The target is the Pseudomonas type VI secretion system-associated protein TagO.

Target sequence: MPIVDLVQRNEARRSPDDQRFLLSSFPHPNNVEPPRLVISAPALGALPPRPYLAISCESSISRLQLVLDEPARPNRIRIQLFRDERPVSAAYQWQVLDDAGLVVDAGRGLQAISLLRNMGGGQRLRVESDYPSLHGLVFDAEGLGELIERERQACRW

Starting binder sequence: SADEAQYQAKARRALERIERGSSPSEREINRRILFYPRRYIEEHGVSPALRELFEEVERADRASQ

Predicted complex (target, then binder):
Amino acid sequence: MPIVDLVQRNEARRSPDDQRFLLSSFPHPNNVEPPRLVISAPALGALPPRPYLAISCESSISRLQLVLDEPARPNRIRIQLFRDERPVSAAYQWQVLDDAGLVVDAGRGLQAISLLRNMGGGQRLRVESDYPSLHGLVFDAEGLGELIERERQACRW
Amino acid sequence: SADEAQYQAKARRALERIERGSSPSEREINRRILFYPRRYIEEHGVSPALRELFEEVERADRASQ
């Protein structure tokens, strides 16, 4: 199931006022693989449909993605994340993965993990971007560090 | 209100996508814009202008079928 659909399922269960990161578990269809874990939160102050920041683990592969509510036109978007106004990493080009332009992906494997190691322990995550609808997005990151630790253990990194 | 302004902007962008000719994936995105505001309208009400704009989006989406 695409990450966009999983985020929409979480949005449907979420009160519009609930803007925290939440961990959800989705059964894997083959009953052999572990459940897919998804940690996600909507952008603060946005009404549904709204952009989400999503962390997922499937088949031991971690992903960090911005899941948009409206299509992006470019194939690559420059992103820098800030935790409590300190850089999580240097800015770099994230890739738009899907045909609809809704999934902006931080990179595979070690790239995603390096960001995840630096995203916990703060109260706010903020996005800087060359794409106007993403620039200035803020996420309530209180408690995110504990959720990332659970994802780390489940995804074995 | 700020909430109505957000939904007005979303609705206008959906109309623009429909007018350009939407792919099947883009049509699904347009329909999501119709779903969430309906719940908001039922709980909080909206201005007649915003309601009319959403009705215009819905009509345009059906006509694009």

None of these binders has been made or tested, so every structure and binding effect is a prediction.

## Mutant 1: position 3

Problem: With D to A at position 3, in the binder's first helix, is predicted binding tightened or loosened?

Solution: Tightened, by the look of it. D3 rests against target L47, whereas A3 only grazes it, and binder R32 picks up target P49. Removing a charge beside a hydrophobic leucine may be worth more than the lost packing. This mutant becomes the running best.

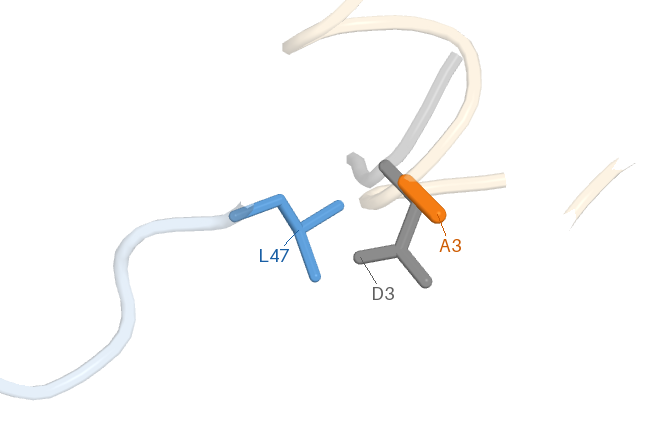
D to A at position 3 beside target L47, with the old side chain gray, the new one orange and the target's residues blue. The close-ups each come from a single predicted structure, whose polar contacts are dashed; the discussion ignores those that don't recur across predictions.

## Mutant 2: positions 10, 29 and 39

Problem: What verdict would you give K to Y at position 10, I to Y at position 29 and R to I at position 39, together?

Solution: Very unfavourable; predicted binding drops sharply. Beforehand, binder K10 hydrogen-bonds to the backbone of target P49 and forms a salt bridge with D69. In the second helix, I29 lies against target P71 and L102, and R39 against P16. The mutant cannot be placed reliably on the target, so its contacts are unknown and no single substitution can be blamed. It is dropped.

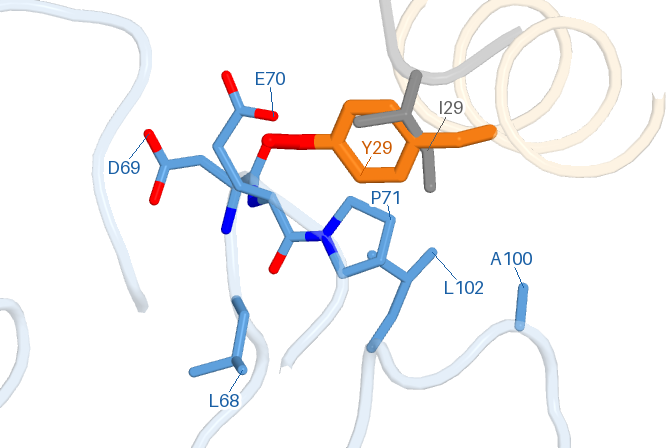
I to Y at position 29, with target L68, D69, E70, P71, A100 and L102.

## Mutant 3: position 25

Problem: Should you expect S to A at position 25, in the second helix, to leave binding intact or change it?

Solution: Change it, for the worse, the prediction says. Both side chains sit against target A100. Elsewhere, binder I33 gains target P49 while binder R17 loses target P71. These shifts do not clearly explain the decline, and S25 stays.

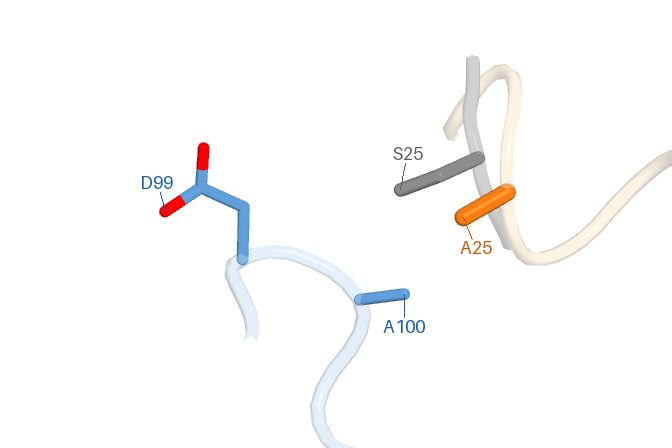
S to A at position 25, near target D99 and A100.

## Mutant 4: position 8

Problem: Will the target be bound less tightly after Q to A at position 8, in the binder's first helix?

Solution: Yes, less tightly, as modelled. Neither side chain holds a lasting contact with the target. Binder K10 gains packing on target P49 and a salt bridge with E70, while binder R32 trades P49 for a salt bridge with target D5. Despite those new charge pairs, the mutant falls behind for no evident reason and is set aside.

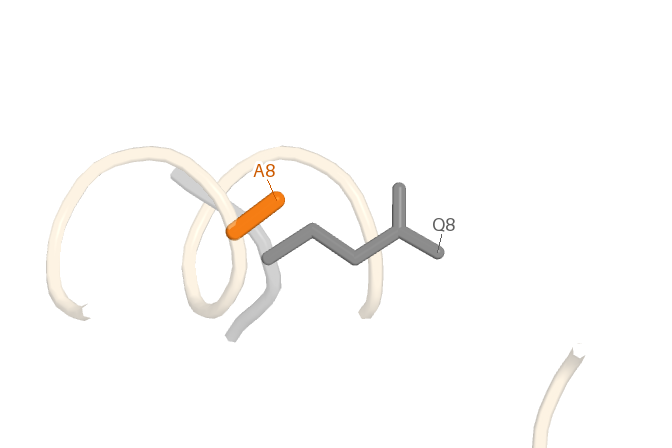
Q to A at binder position 8, with no target residue near enough to draw.

## Mutant 5: position 22

Problem: Is the mutant with S to A at position 22, in the loop between the helices, a weaker or stronger partner?

Solution: Weaker, it appears from the prediction. Position 22 makes no consistent target contact either way, but binder R17 loses target P71 and binder R32 loses target P49. Any effect is presumably indirect. The running best keeps S22.

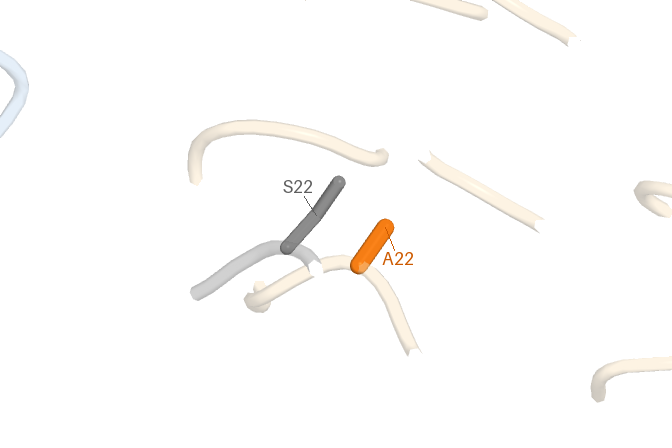
S to A at position 22, too far from the target for any of its residues to appear.

## Mutant 6: position 37

Problem: Suppose someone swaps P to L at position 37, in the second helix. Is that an upgrade for binding?

Solution: Yes, a large predicted upgrade. Neither residue steadily touches the target. Binder I33 gains target P49, while R17, I29 and R32 lose target P71, L102 and P49 respectively, so the contacts hardly explain the gain. Proline lacks the backbone NH used in helical hydrogen bonds, and leucine may let this helix settle into a better shape. This is the new running best.

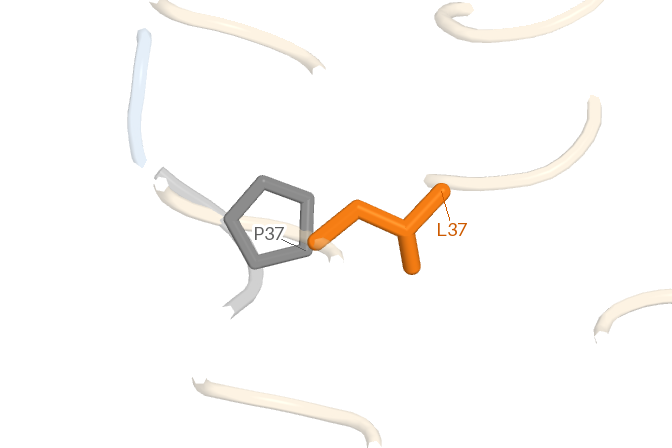
P to L at position 37, with no target residue in drawing range.

## Mutant 7: positions 6, 26 and 29

Problem: With Q to R at position 6, E to D at position 26 and I to L at position 29, is binding tightened or loosened?

Solution: Greatly loosened, by the model's account. Binder Q6 hydrogen-bonds to the backbone of target G45 and L47 and lies against A46 and L47; R6 merely brushes L47. Position 26 skims target P71 either way, and L29 adds target D69 and E70 to its contact with P71. Binder K10 also loses its bond to the L47 backbone, and R17 its packing on E70. The lost backbone bonds are a plausible cause, though no substitution is isolated. None is kept.

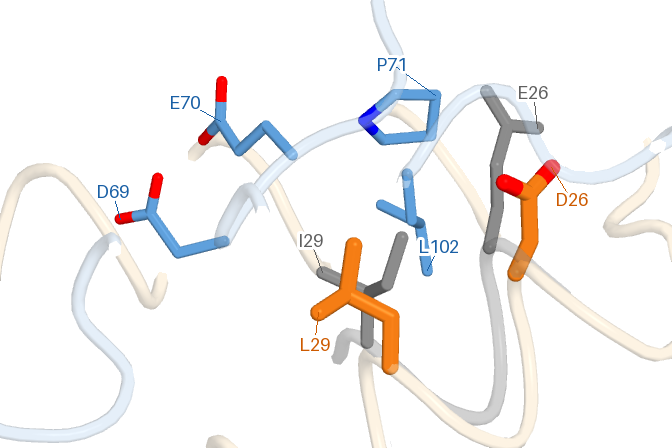
I to L at position 29 and E to D at position 26, with target D69, E70, P71 and L102.

## Mutant 8: position 25

Problem: What verdict would you give S to A at position 25, now that the binder carries L37?

Solution: Neutral; predicted binding is about flat. S25 now scarcely reaches target A100, and A25 settles against it. Binder E26 and R32 gain packing on target P71 and P49, while R17 and Y36 lose it on E70 and E11. The same substitution hurt earlier, so its effect seems to depend on the surrounding design. The running best stands.

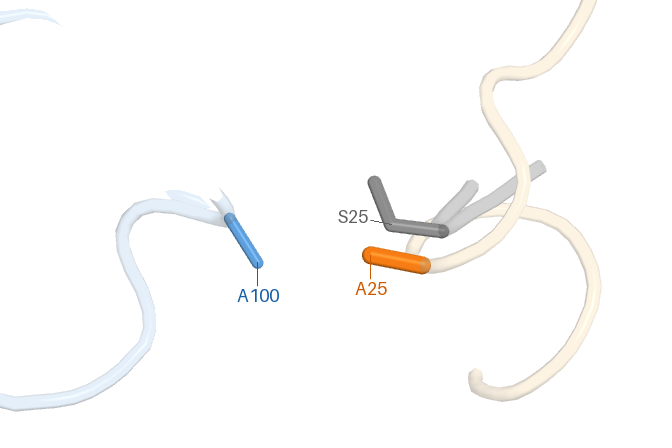
S to A at position 25, next to target A100.

## Mutant 9: position 22

Problem: Should you expect S to A at position 22, with L37 present, to leave binding intact or change it?

Solution: Leave it roughly intact, as computed. This loop position still has no stable hold on the target, and the earlier penalty does not recur. The substitution is not adopted.

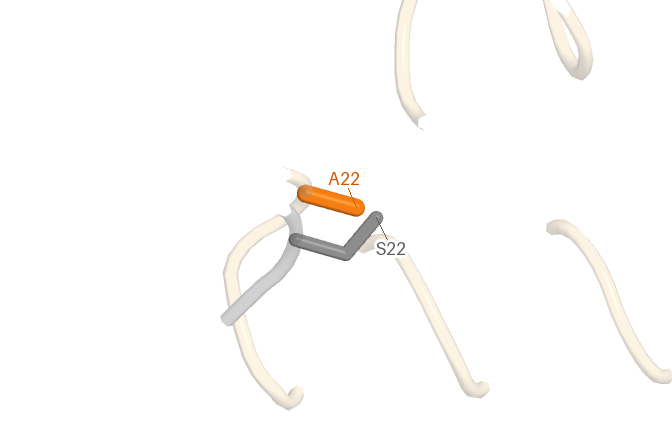
S to A at position 22, with no target residue close enough to show.

## Mutant 10: position 25

Problem: Will the target be bound less tightly after S to F at position 25?

Solution: No, about equally tightly in the prediction. The phenyl ring rests on target A100, which serine only brushes. This spot apparently has room for a large hydrophobic group but does not reward it. S25 remains.

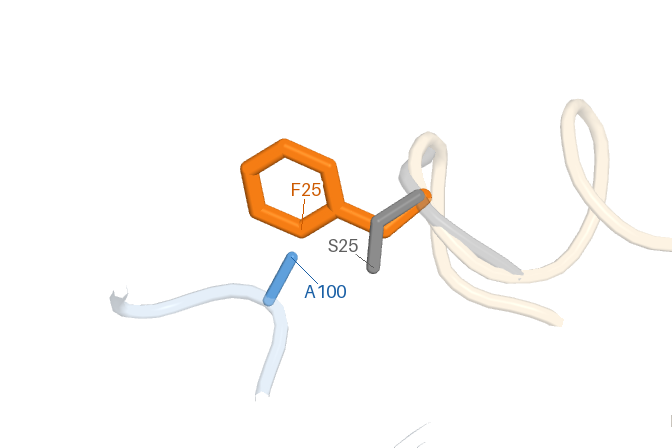
S to F at position 25, beside target A100.

## Mutant 11: positions 19, 25 and 29

Problem: Is the mutant with E to Q at position 19, S to A at position 25 and I to T at position 29 a weaker or stronger partner?

Solution: Stronger, the prediction suggests. Position 19, in the first helix, has no regular target contact before or after. A25 closes onto target A100, T29 keeps P71 and adds E70, and binder Y36 loses target E11. A small polar threonine may suit the acidic E70 better than isoleucine, and Q19 removes a negative charge. A25 alone was neutral in this setting, but the credit cannot be divided further. All three enter the running best.

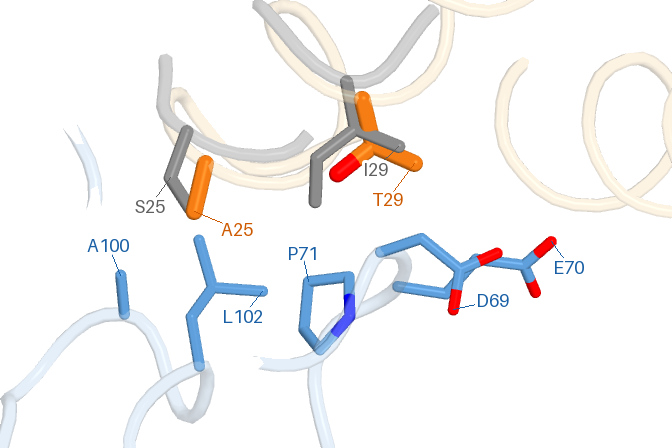
I to T at position 29 and S to A at position 25, with target D69, E70, P71, A100 and L102.

## Mutant 12: position 3

Problem: Suppose someone swaps A to G at position 3. Is that an upgrade?

Solution: No, more of a wash for predicted binding. Both residues only graze target L47. That fits the idea that the earlier gain came from removing aspartate, with alanine's methyl group adding little. A3 stays.

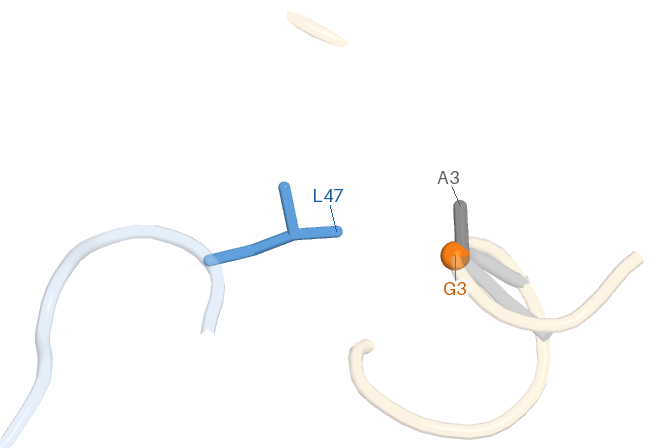
A to G at position 3, near target L47.

## Mutant 13: position 32

Problem: With R to E at position 32, in the second helix, is binding tightened or loosened?

Solution: Loosened, going by the model. Binder R32 lies against target Q8 and P49, while the shorter E32 keeps only P49. Binder E26 gains packing on target P71 and a salt bridge with R73, but these do not make up the loss. Reach may matter, and so may charge, since R32 pairs with the acidic target D5 in some earlier designs. R32 is retained.

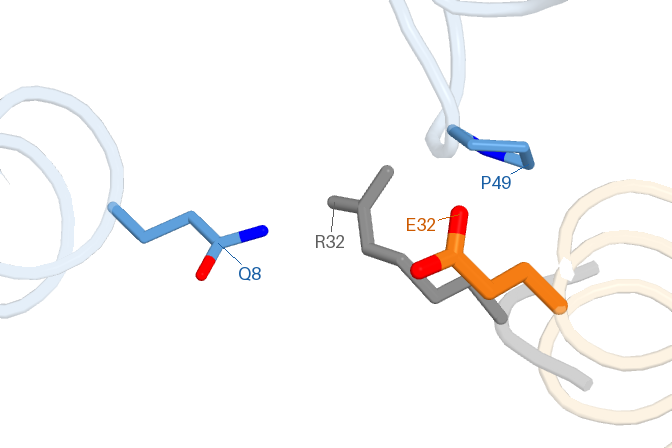
R to E at position 32, with target Q8 and P49.

## Mutant 14: positions 10, 29 and 32

Problem: What verdict would you give K to R at position 10, T to P at position 29 and R to K at position 32?

Solution: Strongly unfavourable; computed binding goes far down. Yet R10 keeps lysine's bonds to the backbone of target L47 and P49 and its salt bridge with D69, and adds packing on P49. K32 keeps target Q8 and P49. P29 holds target P71 and trades E70 for L102, while binder E26 gains P71. The contacts explain little. A proline disrupting the second helix is a reasonable suspect, but it is not tested alone. The mutant is discarded.

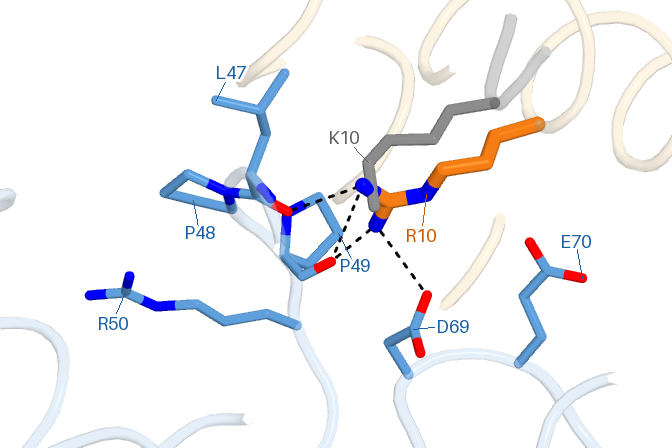
K to R at position 10, with target L47, P48, P49, R50, D69 and E70.

## Mutant 15: position 10

Problem: Should you expect K to W at position 10 to leave binding intact or change it?

Solution: Change it, much for the worse, in the prediction. Binder K10 links the backbone of target L47 and P49 to the carboxylate of D69. W10 makes only a hydrogen bond to the D69 backbone, and the binder docks differently. A rigid, neutral ring probably cannot stand in for a flexible, charged chain here. K10 stays.

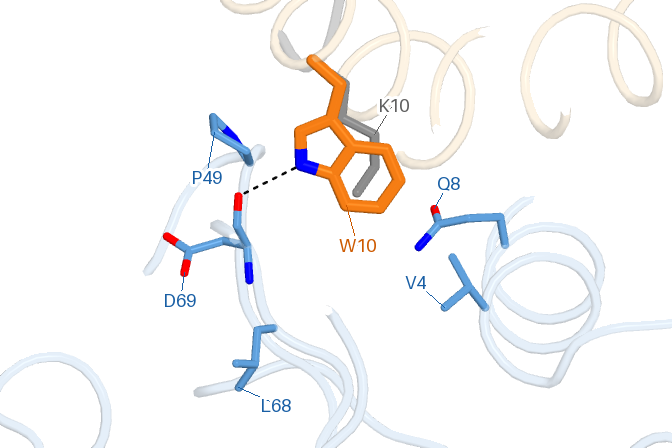
K to W at position 10, with the old binder laid onto the new pose and target V4, Q8, P49, L68 and D69 drawn.

## Mutant 16: position 7

Problem: Will the target be bound less tightly after Y to R at position 7, in the first helix?

Solution: Yes, far less tightly, as predicted. Binder Y7 covers target L47 and hydrogen-bonds to the backbone of P48. With R7, no trustworthy bound arrangement emerges. Tyrosine offers both a hydrophobic ring and a hydroxyl, a combination that a charged arginine probably cannot replace. The running best keeps Y7.

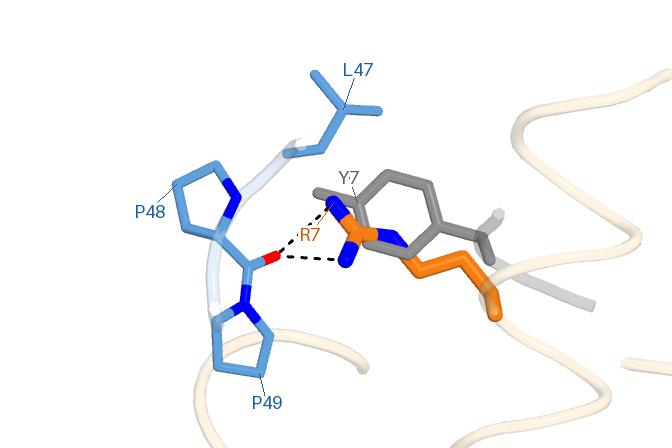
Y to R at position 7, with target L47, P48 and P49.

## What the target wants

The best design overall is mutant 11, which carries A3, Q19, A25, T29 and L37. Its interface is modelled with confidence, and its predicted binding is far better than that of the starting design.

Final binder sequence: SAAEAQYQAKARRALERIQRGSSPAERETNRRILFYLRRYIEEHGVSPALRELFEEVERADRASQ

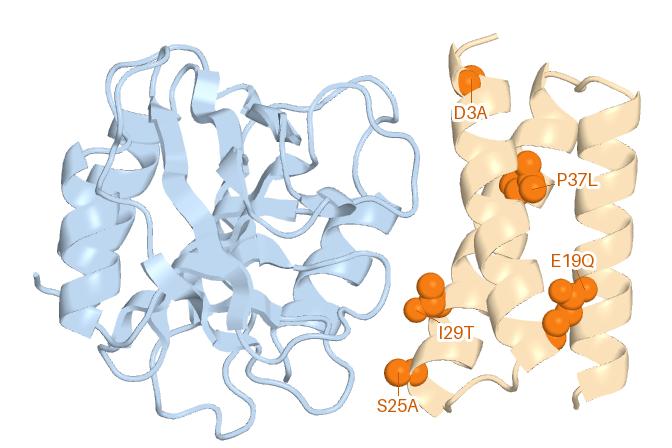
The final complex, with the target pale blue, the binder pale orange and the side chains that differ from the start as orange spheres.

The predictions favor a first helix that grips the target's G45 to P49 loop through its backbone. Binder Q6 supplies an amide for G45 and L47, and Y7 a ring for L47 and a hydrogen bond for P48. K10 ties that loop to target D69, while the positive R13 and R17 pair with target E70. The case is most direct for Y7 and K10, since Q6 changes only alongside other substitutions and R13 and R17 never change.

On the second helix, the favored design sets T29 against target E70 and P71, a long, positive R32 against Q8 and P49, and hydrophobic I33 and Y36 against the P48 and P49 prolines. Position 3 does well small and uncharged, and position 25 tolerates several sizes once L37 is present.

The predictions argue against an acid at binder position 3 or 32, arginine at 7, tryptophan at 10 and alanine at 8. They also disfavor proline in the second helix, clearly at 37 and tentatively at 29. Extra contacts alone do not ensure better predicted binding, and the largest gain comes from a residue with no steady target contact at all.